# Side-chain replacements in a minibinder against a DUF4783 protein

The target is a DUF4783 domain-containing protein from Bacteroidia: MRLISTLLFLAVTIGALQAQRDISPAITDALSKGDAVTLSSYFNDNVELVIGSINDVFSKKQATGIVADFFRKNKVNSFQILHKGSKENSAFSICTLRSGTTSYRVYILVRRTSDEQQLIQQLRIESSND

The starting design is an 85-residue minibinder: QLSYEIIPLSKDLLIVTILVSKKNPRAELKEVLEELLENGDIDDFSVPKSENNPDRVRVFIFMVADENAEEDADEVVDEIEERLQ

The predicted pose of the binder on its target:
């Protein structure tokens, strides 16, 4: 009984530490809702967007408009996180997003600042045939 | 049969994503990828569970980006394809 409880406590503690290094749930939640306004509050001053034929670095304001346009044309019906990773001050996630009959694979890279903020450096959205 | 894409996620990190279409390849893929990882040919990998089709499995391979990264990624994909035959 006590050994099982101790192992469960350790597992929960380890999970909380990993979650602090991972991409913020607030960011992936905004993606899952197609909430470009909330998502844009996490944009770096310059953001690399790779979405359809778009492949360039944009200001935060430009990126907000582009991402808002994507979600206006592609309402999110389902969302799943496939992978989360982190290295040093960077964290990223690979997600699946479905809009109607179209599936998208989403890559999002954030960098943690000295103030512990996560700022989106790159957002890539591509069609998926999975 | 393999289709793949190379994604330069950052200046230092490259992702190779591969779609493997073969009868239930997940266990074999993980074995091959674990060997490549142990040998230092790749830096990490992920093979998410297939939701509805065990015969179409998506692989993510993580590699440190350098001047030879695309060639190194092509070689890794070739090795995986060879081992899955």
């Amino acid at each position: 009984m006590r050994l099982i409880s101790t192992l469960l406590f350790l597992a929960v503690t380890i999970g909380a530490l990993q979650a602090q290094r991972d991409i913020s749930p607030a960011i992936t939640d905004a993606l899952s809702k197609g909430d470009a306004v909330t998502l844009s509050s996490y944009f770096n001053d310059n953001v690399e967007l790779v979405i359809g034929s778009i492949n360039d670095v944009f200001s935060k304001k430009q990126a907000t408009g582009i991402v808002a346009d994507f979600f206006r044309k592609n309402k999110v019906n389902s969302f799943q996180i496939l992978h989360k990773g982190s290295k040093e001050n960077s964290a990223f996630s690979i997600c699946t997003l479905r809009s109607g009959t179209t599936s998208y694979r989403v890559y999002i890279l954030v960098r943690r600042t000295s103030d512990e903020q996560q700022l989106i450096q790159q957002l890539r959205i591509e069609s998926s045939n999975d | 049969q393999l289709s793949y894409e190379i994604i330069p996620l950052s200046k230092d990190l490259l992702i190779v994503t591969i779609l493997v279409s073969k009868k239930n390849p997940r266990a074999e893929l993980k074995e091959v990828l674990e060997e490549l990882l142990e040998n230092g040919d790749i830096d990490d990998f992920s093979v998410p569970k297939s939701e509805n089709n065990p015969d179409r499995v998506r692989v993510f391979i993580f590699m440190v980006a350098d001047e030879n990264a695309e060639e190194d990624a092509d070689e890794v994909v070739d090795e995986i394809e060879e081992r899955l035959q």

The site lay mainly on the target's strands, where the hydrophobic Leu82, Phe92, Ile94, Tyr107 and Leu109 sat alongside the charged Arg105, Arg124 and Glu126, with Asn129 and Asp130 at the tail. All structures and binding effects here were predicted by computer, not measured. Each variant was built on and compared with the current lead, initially the starting design.

## Ile7Arg + Leu19Lys

Ile7, on the binder's first strand, rested against the target's Tyr107 and Arg124, while Leu19, on the second, grazed target Asn129 and Asp130. The pair was predicted to be severely damaging. No reliable bound arrangement emerged. Putting a positive charge beside Arg124 may have contributed, though neither replacement was tested alone.

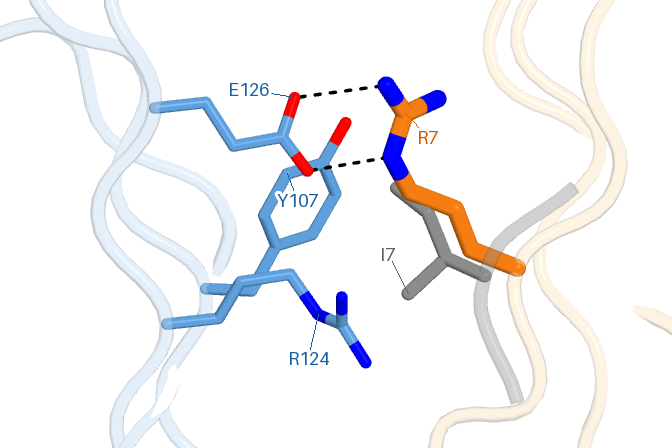
Ile7Arg near target Tyr107, Arg124 and Glu126, with the old side chain gray, the new one orange and target residues blue. These views use one predicted model apiece and draw its polar contacts as dashes; only those that persist from model to model count as bonds in the text.

## Leu9Val

The binder's first-strand Leu9 touched target Phe92 and Leu109, and its backbone hydrogen-bonded to Gln122. Shortening it was predicted to be highly damaging. Valine kept only the Leu109 contact, suggesting that this hydrophobic patch needed leucine's reach.

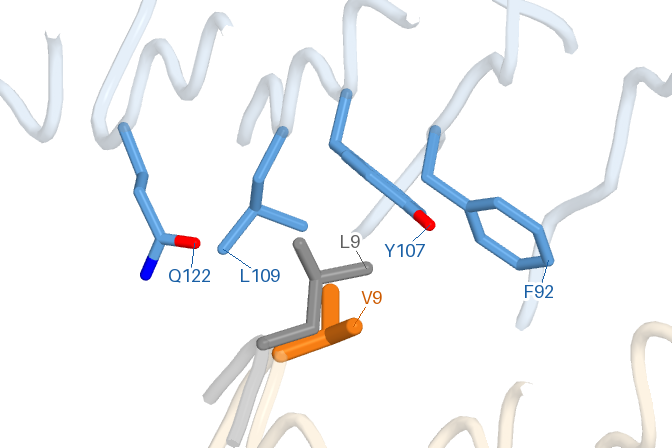
Leu9Val beside target Phe92, Tyr107, Leu109 and Gln122.

## Ile15Pro + Phe60His

Ile15, on the binder's second strand, met target Tyr107. Phe60, on the fourth, lay against target Leu82, Ile94, Arg105 and Tyr107. This variant was predicted to be severely damaging and gave no dependable model of the complex. Proline can disrupt a strand and histidine is more polar than phenylalanine, so either could have been responsible.

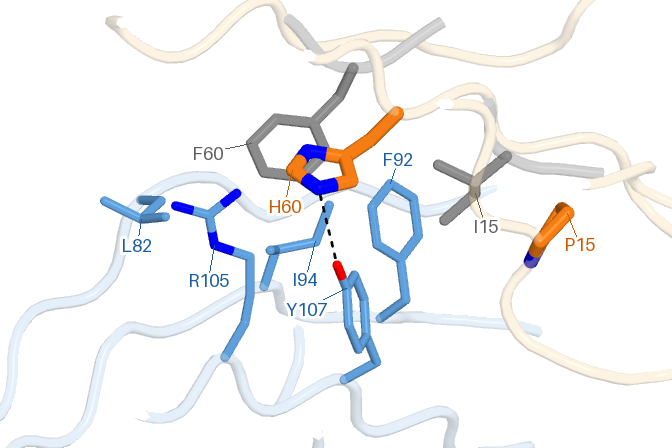
Ile15Pro and Phe60His with target Leu82, Phe92, Ile94, Arg105 and Tyr107.

## Leu13Ile + Thr17Glu

On the binder's second strand, Leu13 contacted target Phe92, and Thr17 only brushed target Arg105 and Tyr107. The combination was predicted to be advantageous and became the current lead.

Ile13 touched the target's Lys87 as well as Phe92, while Glu17 formed a salt bridge with Arg105 and a hydrogen bond to Tyr107. Binder Asp12 and Ile15 also gained contacts with target Lys87 and Ile94, respectively. Charge pairing and isoleucine's preference for strands were both plausible contributors.

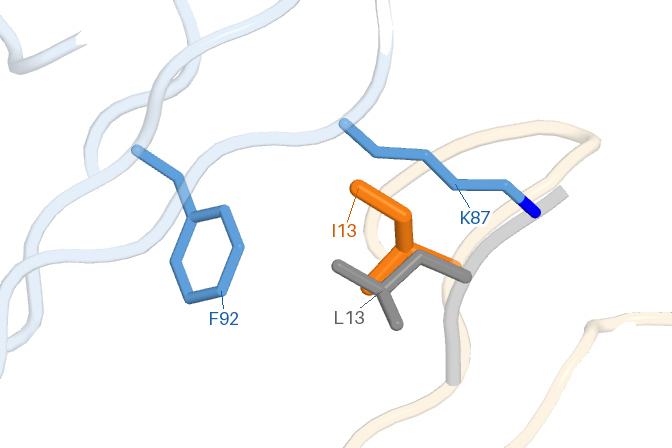
Leu13Ile near target Lys87 and Phe92, with the old binder overlaid on the new pose.

## Glu17Phe + Phe60Met

Binder Glu17 held those polar links to target Arg105 and Tyr107, both of which Phe60 also touched, along with Leu82 and Ile94. Replacing the two was predicted to be damaging. Phe17 leaned on the target's Arg105 and Asp130 but could form no salt bridge, and Met60 met Leu82, His83 and Ile94. New polar contacts from binder Glu5 and Arg58 apparently did not offset losing the acid, the ring at position 60, or both.

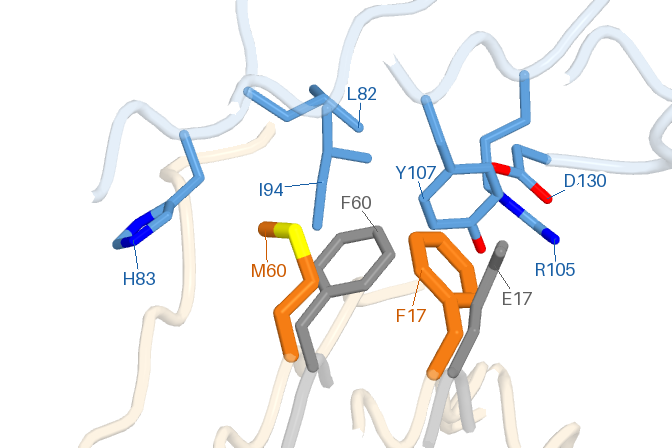
Glu17Phe and Phe60Met among target Leu82, His83, Ile94, Arg105, Tyr107 and Asp130.

## Pro8Phe

Pro8, on the binder's first strand, skimmed target Gln122 and Arg124. Phenylalanine there was predicted to be strongly damaging. The ring added no substantial contact, and binder Leu9 lost its packing against target Leu109 while binder Ser46 lost a hydrogen bond to target His83. Proline may have held the strand in a useful shape.

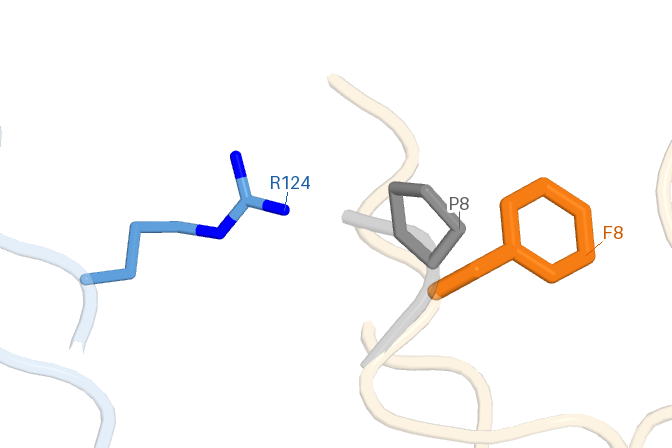
Pro8Phe next to target Arg124.

## Asn53His

Asn53 sat in a binder loop with no lasting target contact. Its replacement was predicted to be very damaging. Histidine reached target Asp130, but binder Arg56 lost its hydrogen bond to the backbone of target Asn129, and binder Asp12 and Phe60 each lost packing. The new contact may have pulled the binder out of position.

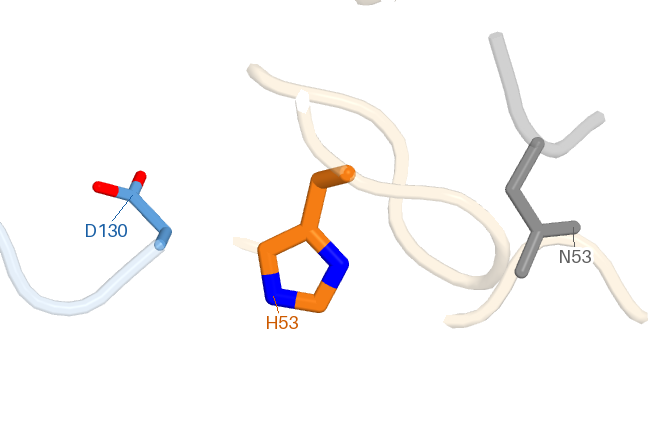
Asn53His near target Asp130, with the old binder superimposed on the new pose.

## Arg58Val

Arg58, on the binder's fourth strand, made a salt bridge with target Asp130 and a hydrogen bond to Asn129, and lay near the positive Arg105. Valine was predicted to be advantageous, and this variant became the current lead.

Val58 hardly reached the target's Arg105 or Asp130, and binder Phe60 lost contact with target Tyr107. Relief of repulsion from Arg105, perhaps helped by valine's suitability for strands, seemed to outweigh the lost bonds.

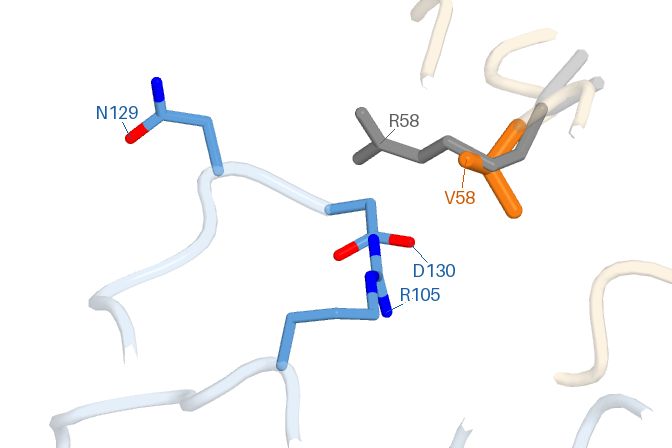
Arg58Val beside target Arg105, Asn129 and Asp130.

## Asn52Lys

The binder's loop residue Asn52 had no consistent partner on the target. Lysine was predicted to be tolerated, leaving the current lead in place. It came near the like-charged target Arg98, but a flexible side chain in a loop could probably avoid much of the repulsion.

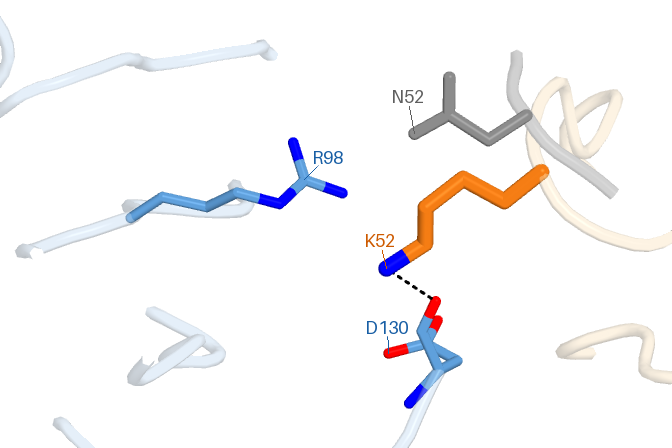
Asn52Lys with target Arg98 and Asp130.

## Ser50Ala

Ser50, in the same binder loop, also made no regular contact with the target. Removing its hydroxyl was predicted to be tolerated but was not carried forward. Alanine likewise stayed clear of the target.

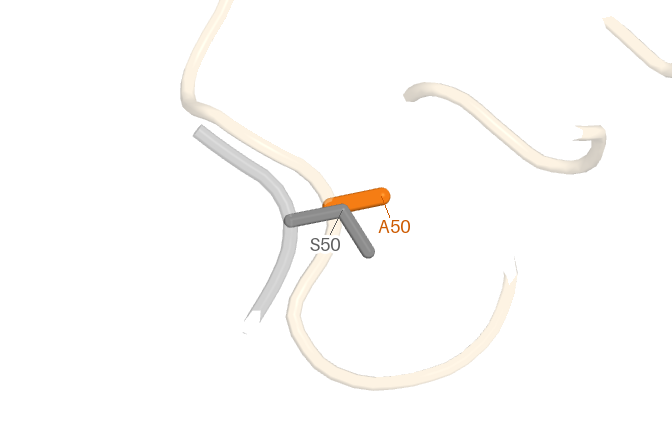
Ser50Ala, with no target residue close enough to draw.

## Gln85Asn

Gln85, the binder's last residue, had no steady hold on the target. The shorter amide was predicted to be tolerated, and the current lead stayed. Asparagine found no partner either, which probably explained the neutral result.

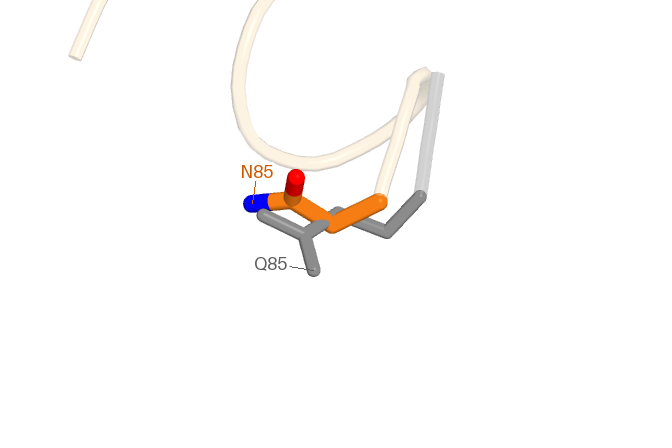
Gln85Asn, with no target residue near enough to show.

## Glu5Thr + Phe60Tyr

The binder's first-strand Glu5 lay near the similarly negative target Glu126, while Phe60 now touched target Leu82, Ile94 and Arg105. Together, the replacements were predicted to be severely damaging. Thr5 made no stable contact. Tyr60 hydrogen-bonded to the target's Arg105 and reached Tyr107 but left Leu82, and binder Glu17 stopped packing against Arg105. The hydroxyl may have disturbed this cluster, although a cost from Thr5 could not be excluded.

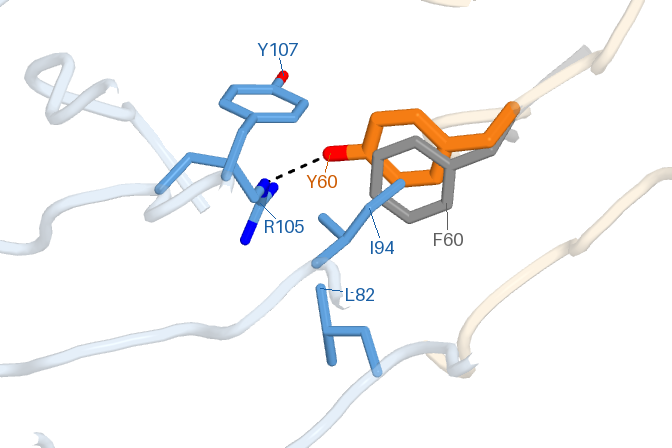
Phe60Tyr among target Leu82, Ile94, Arg105 and Tyr107.

## Pro48His + Asn53His

Of these binder loop residues, Pro48 rested on target Leu82 and Asn53 had no settled partner. The double replacement was predicted to be highly damaging. His48 hydrogen-bonded to the target backbone at Leu82, and His53 did so at Asn129 and Asp130, yet binder Arg56 again lost its bond to Asn129. Asn53His had been harmful alone and could have accounted for the result, leaving the effect of Pro48His unclear.

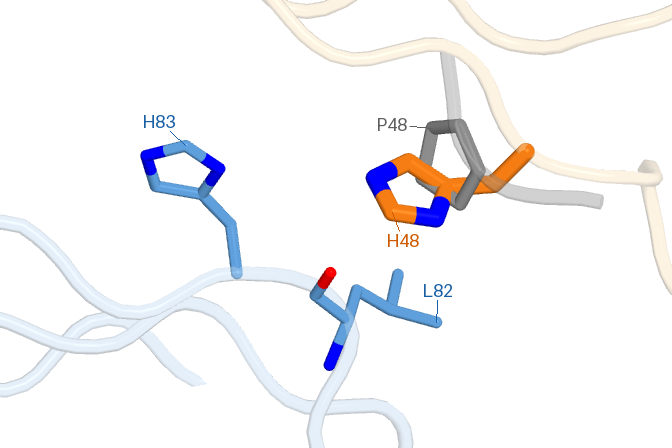
Pro48His beside target Leu82 and His83.

## Ser50Ala + Asn52Lys

Neither Ser50 nor Asn52 in the binder loop consistently touched the target. Combining the replacements was predicted to be tolerated, and the current lead was kept. Lys52 again approached target Arg98, which now formed a salt bridge with binder Glu51, so attraction and repulsion may have roughly cancelled.

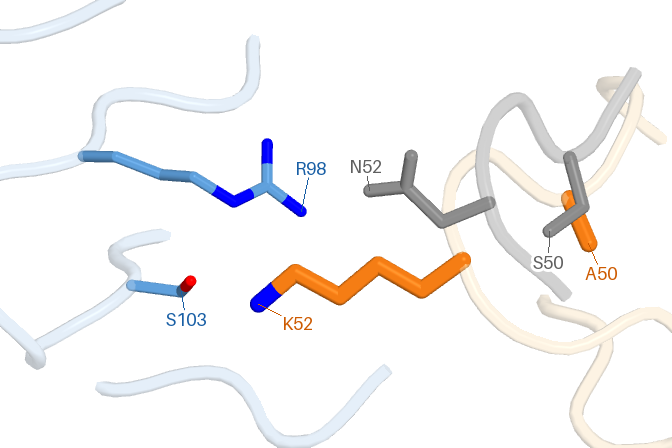
Ser50Ala and Asn52Lys with target Arg98 and Ser103.

## Glu5Arg + Glu17Thr

Binder Glu5 faced target Glu126, and binder Glu17 bonded to target Arg105 and Tyr107. This pairing was predicted to be damaging. Arg5 made a salt bridge with Glu126, while Thr17 kept the Arg105 packing and Tyr107 hydrogen bond but lacked the salt bridge. The bridge at position 17 may therefore have been the more valuable, though the replacements were not separated.

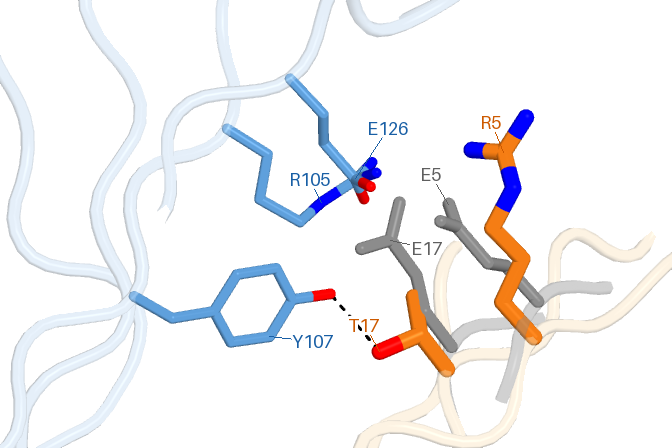
Glu5Arg and Glu17Thr near target Arg105, Tyr107 and Glu126.

## Asp12Glu + Ser50Ala

Asp12, in a binder loop, touched target Lys87, while Ser50 had no fixed partner. The variant was predicted to be tolerated and did not displace the current lead. Ala50 remained unengaged. Glu12 kept the Lys87 contact and formed a salt bridge with target Arg111, a gain perhaps balanced by its approach to the negative Glu88.

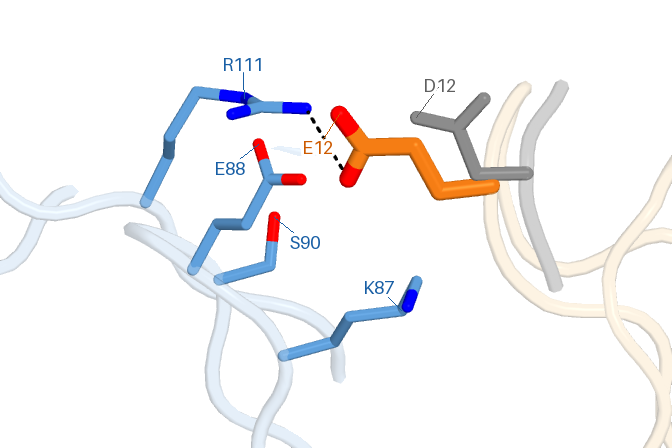
Asp12Glu among target Lys87, Glu88, Ser90 and Arg111.

## What this target wants from a binder

The best design carried Leu13Ile + Thr17Glu + Arg58Val and was predicted to improve on the start, with a confidently modelled interface: QLSYEIIPLSKDILIVEILVSKKNPRAELKEVLEELLENGDIDDFSVPKSENNPDRVVVFIFMVADENAEEDADEVVDEIEERLQ

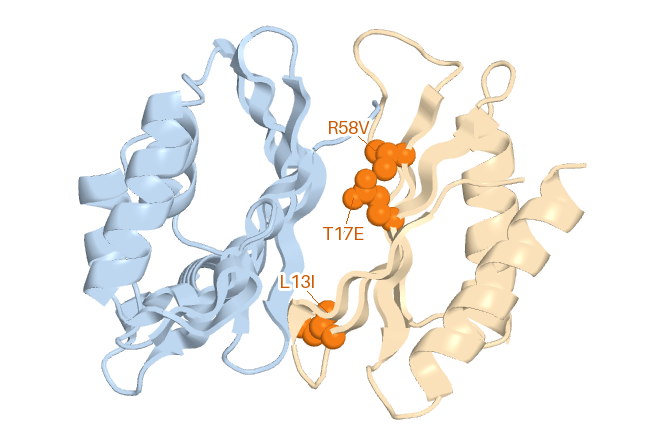
The final complex, with the target pale blue, the binder pale orange and side chains that differ from the start as orange spheres.

The predictions favored a hydrophobic binder face, with Ile7, Leu9, Ile13, Ile15, Phe60 and Phe62 covering the target's Leu82, Phe92, Ile94, Tyr107 and Leu109. Position 9 appeared to need leucine's length. Every variant that replaced Phe60 fared worse, although each also carried another replacement.

Near target Arg105, the predictions favored an acid at binder position 17 and a small, uncharged side chain at 58. The final model also featured hydrogen bonds from the backbones of binder Pro8 and Leu9 to target Arg124 and Gln122, and from binder Ser46, Glu51 and Arg56 to target His83, Gln80 and Asn129, respectively.

Binder positions 12, 50, 52 and 85 accepted the replacements tried. The predictions argued against valine at 9, phenylalanine at 8 and histidine at 53, and, less directly, against a positive charge at 7 or proline at 15. They gave little support to adding a salt bridge or hydrogen bond at the expense of the established fit.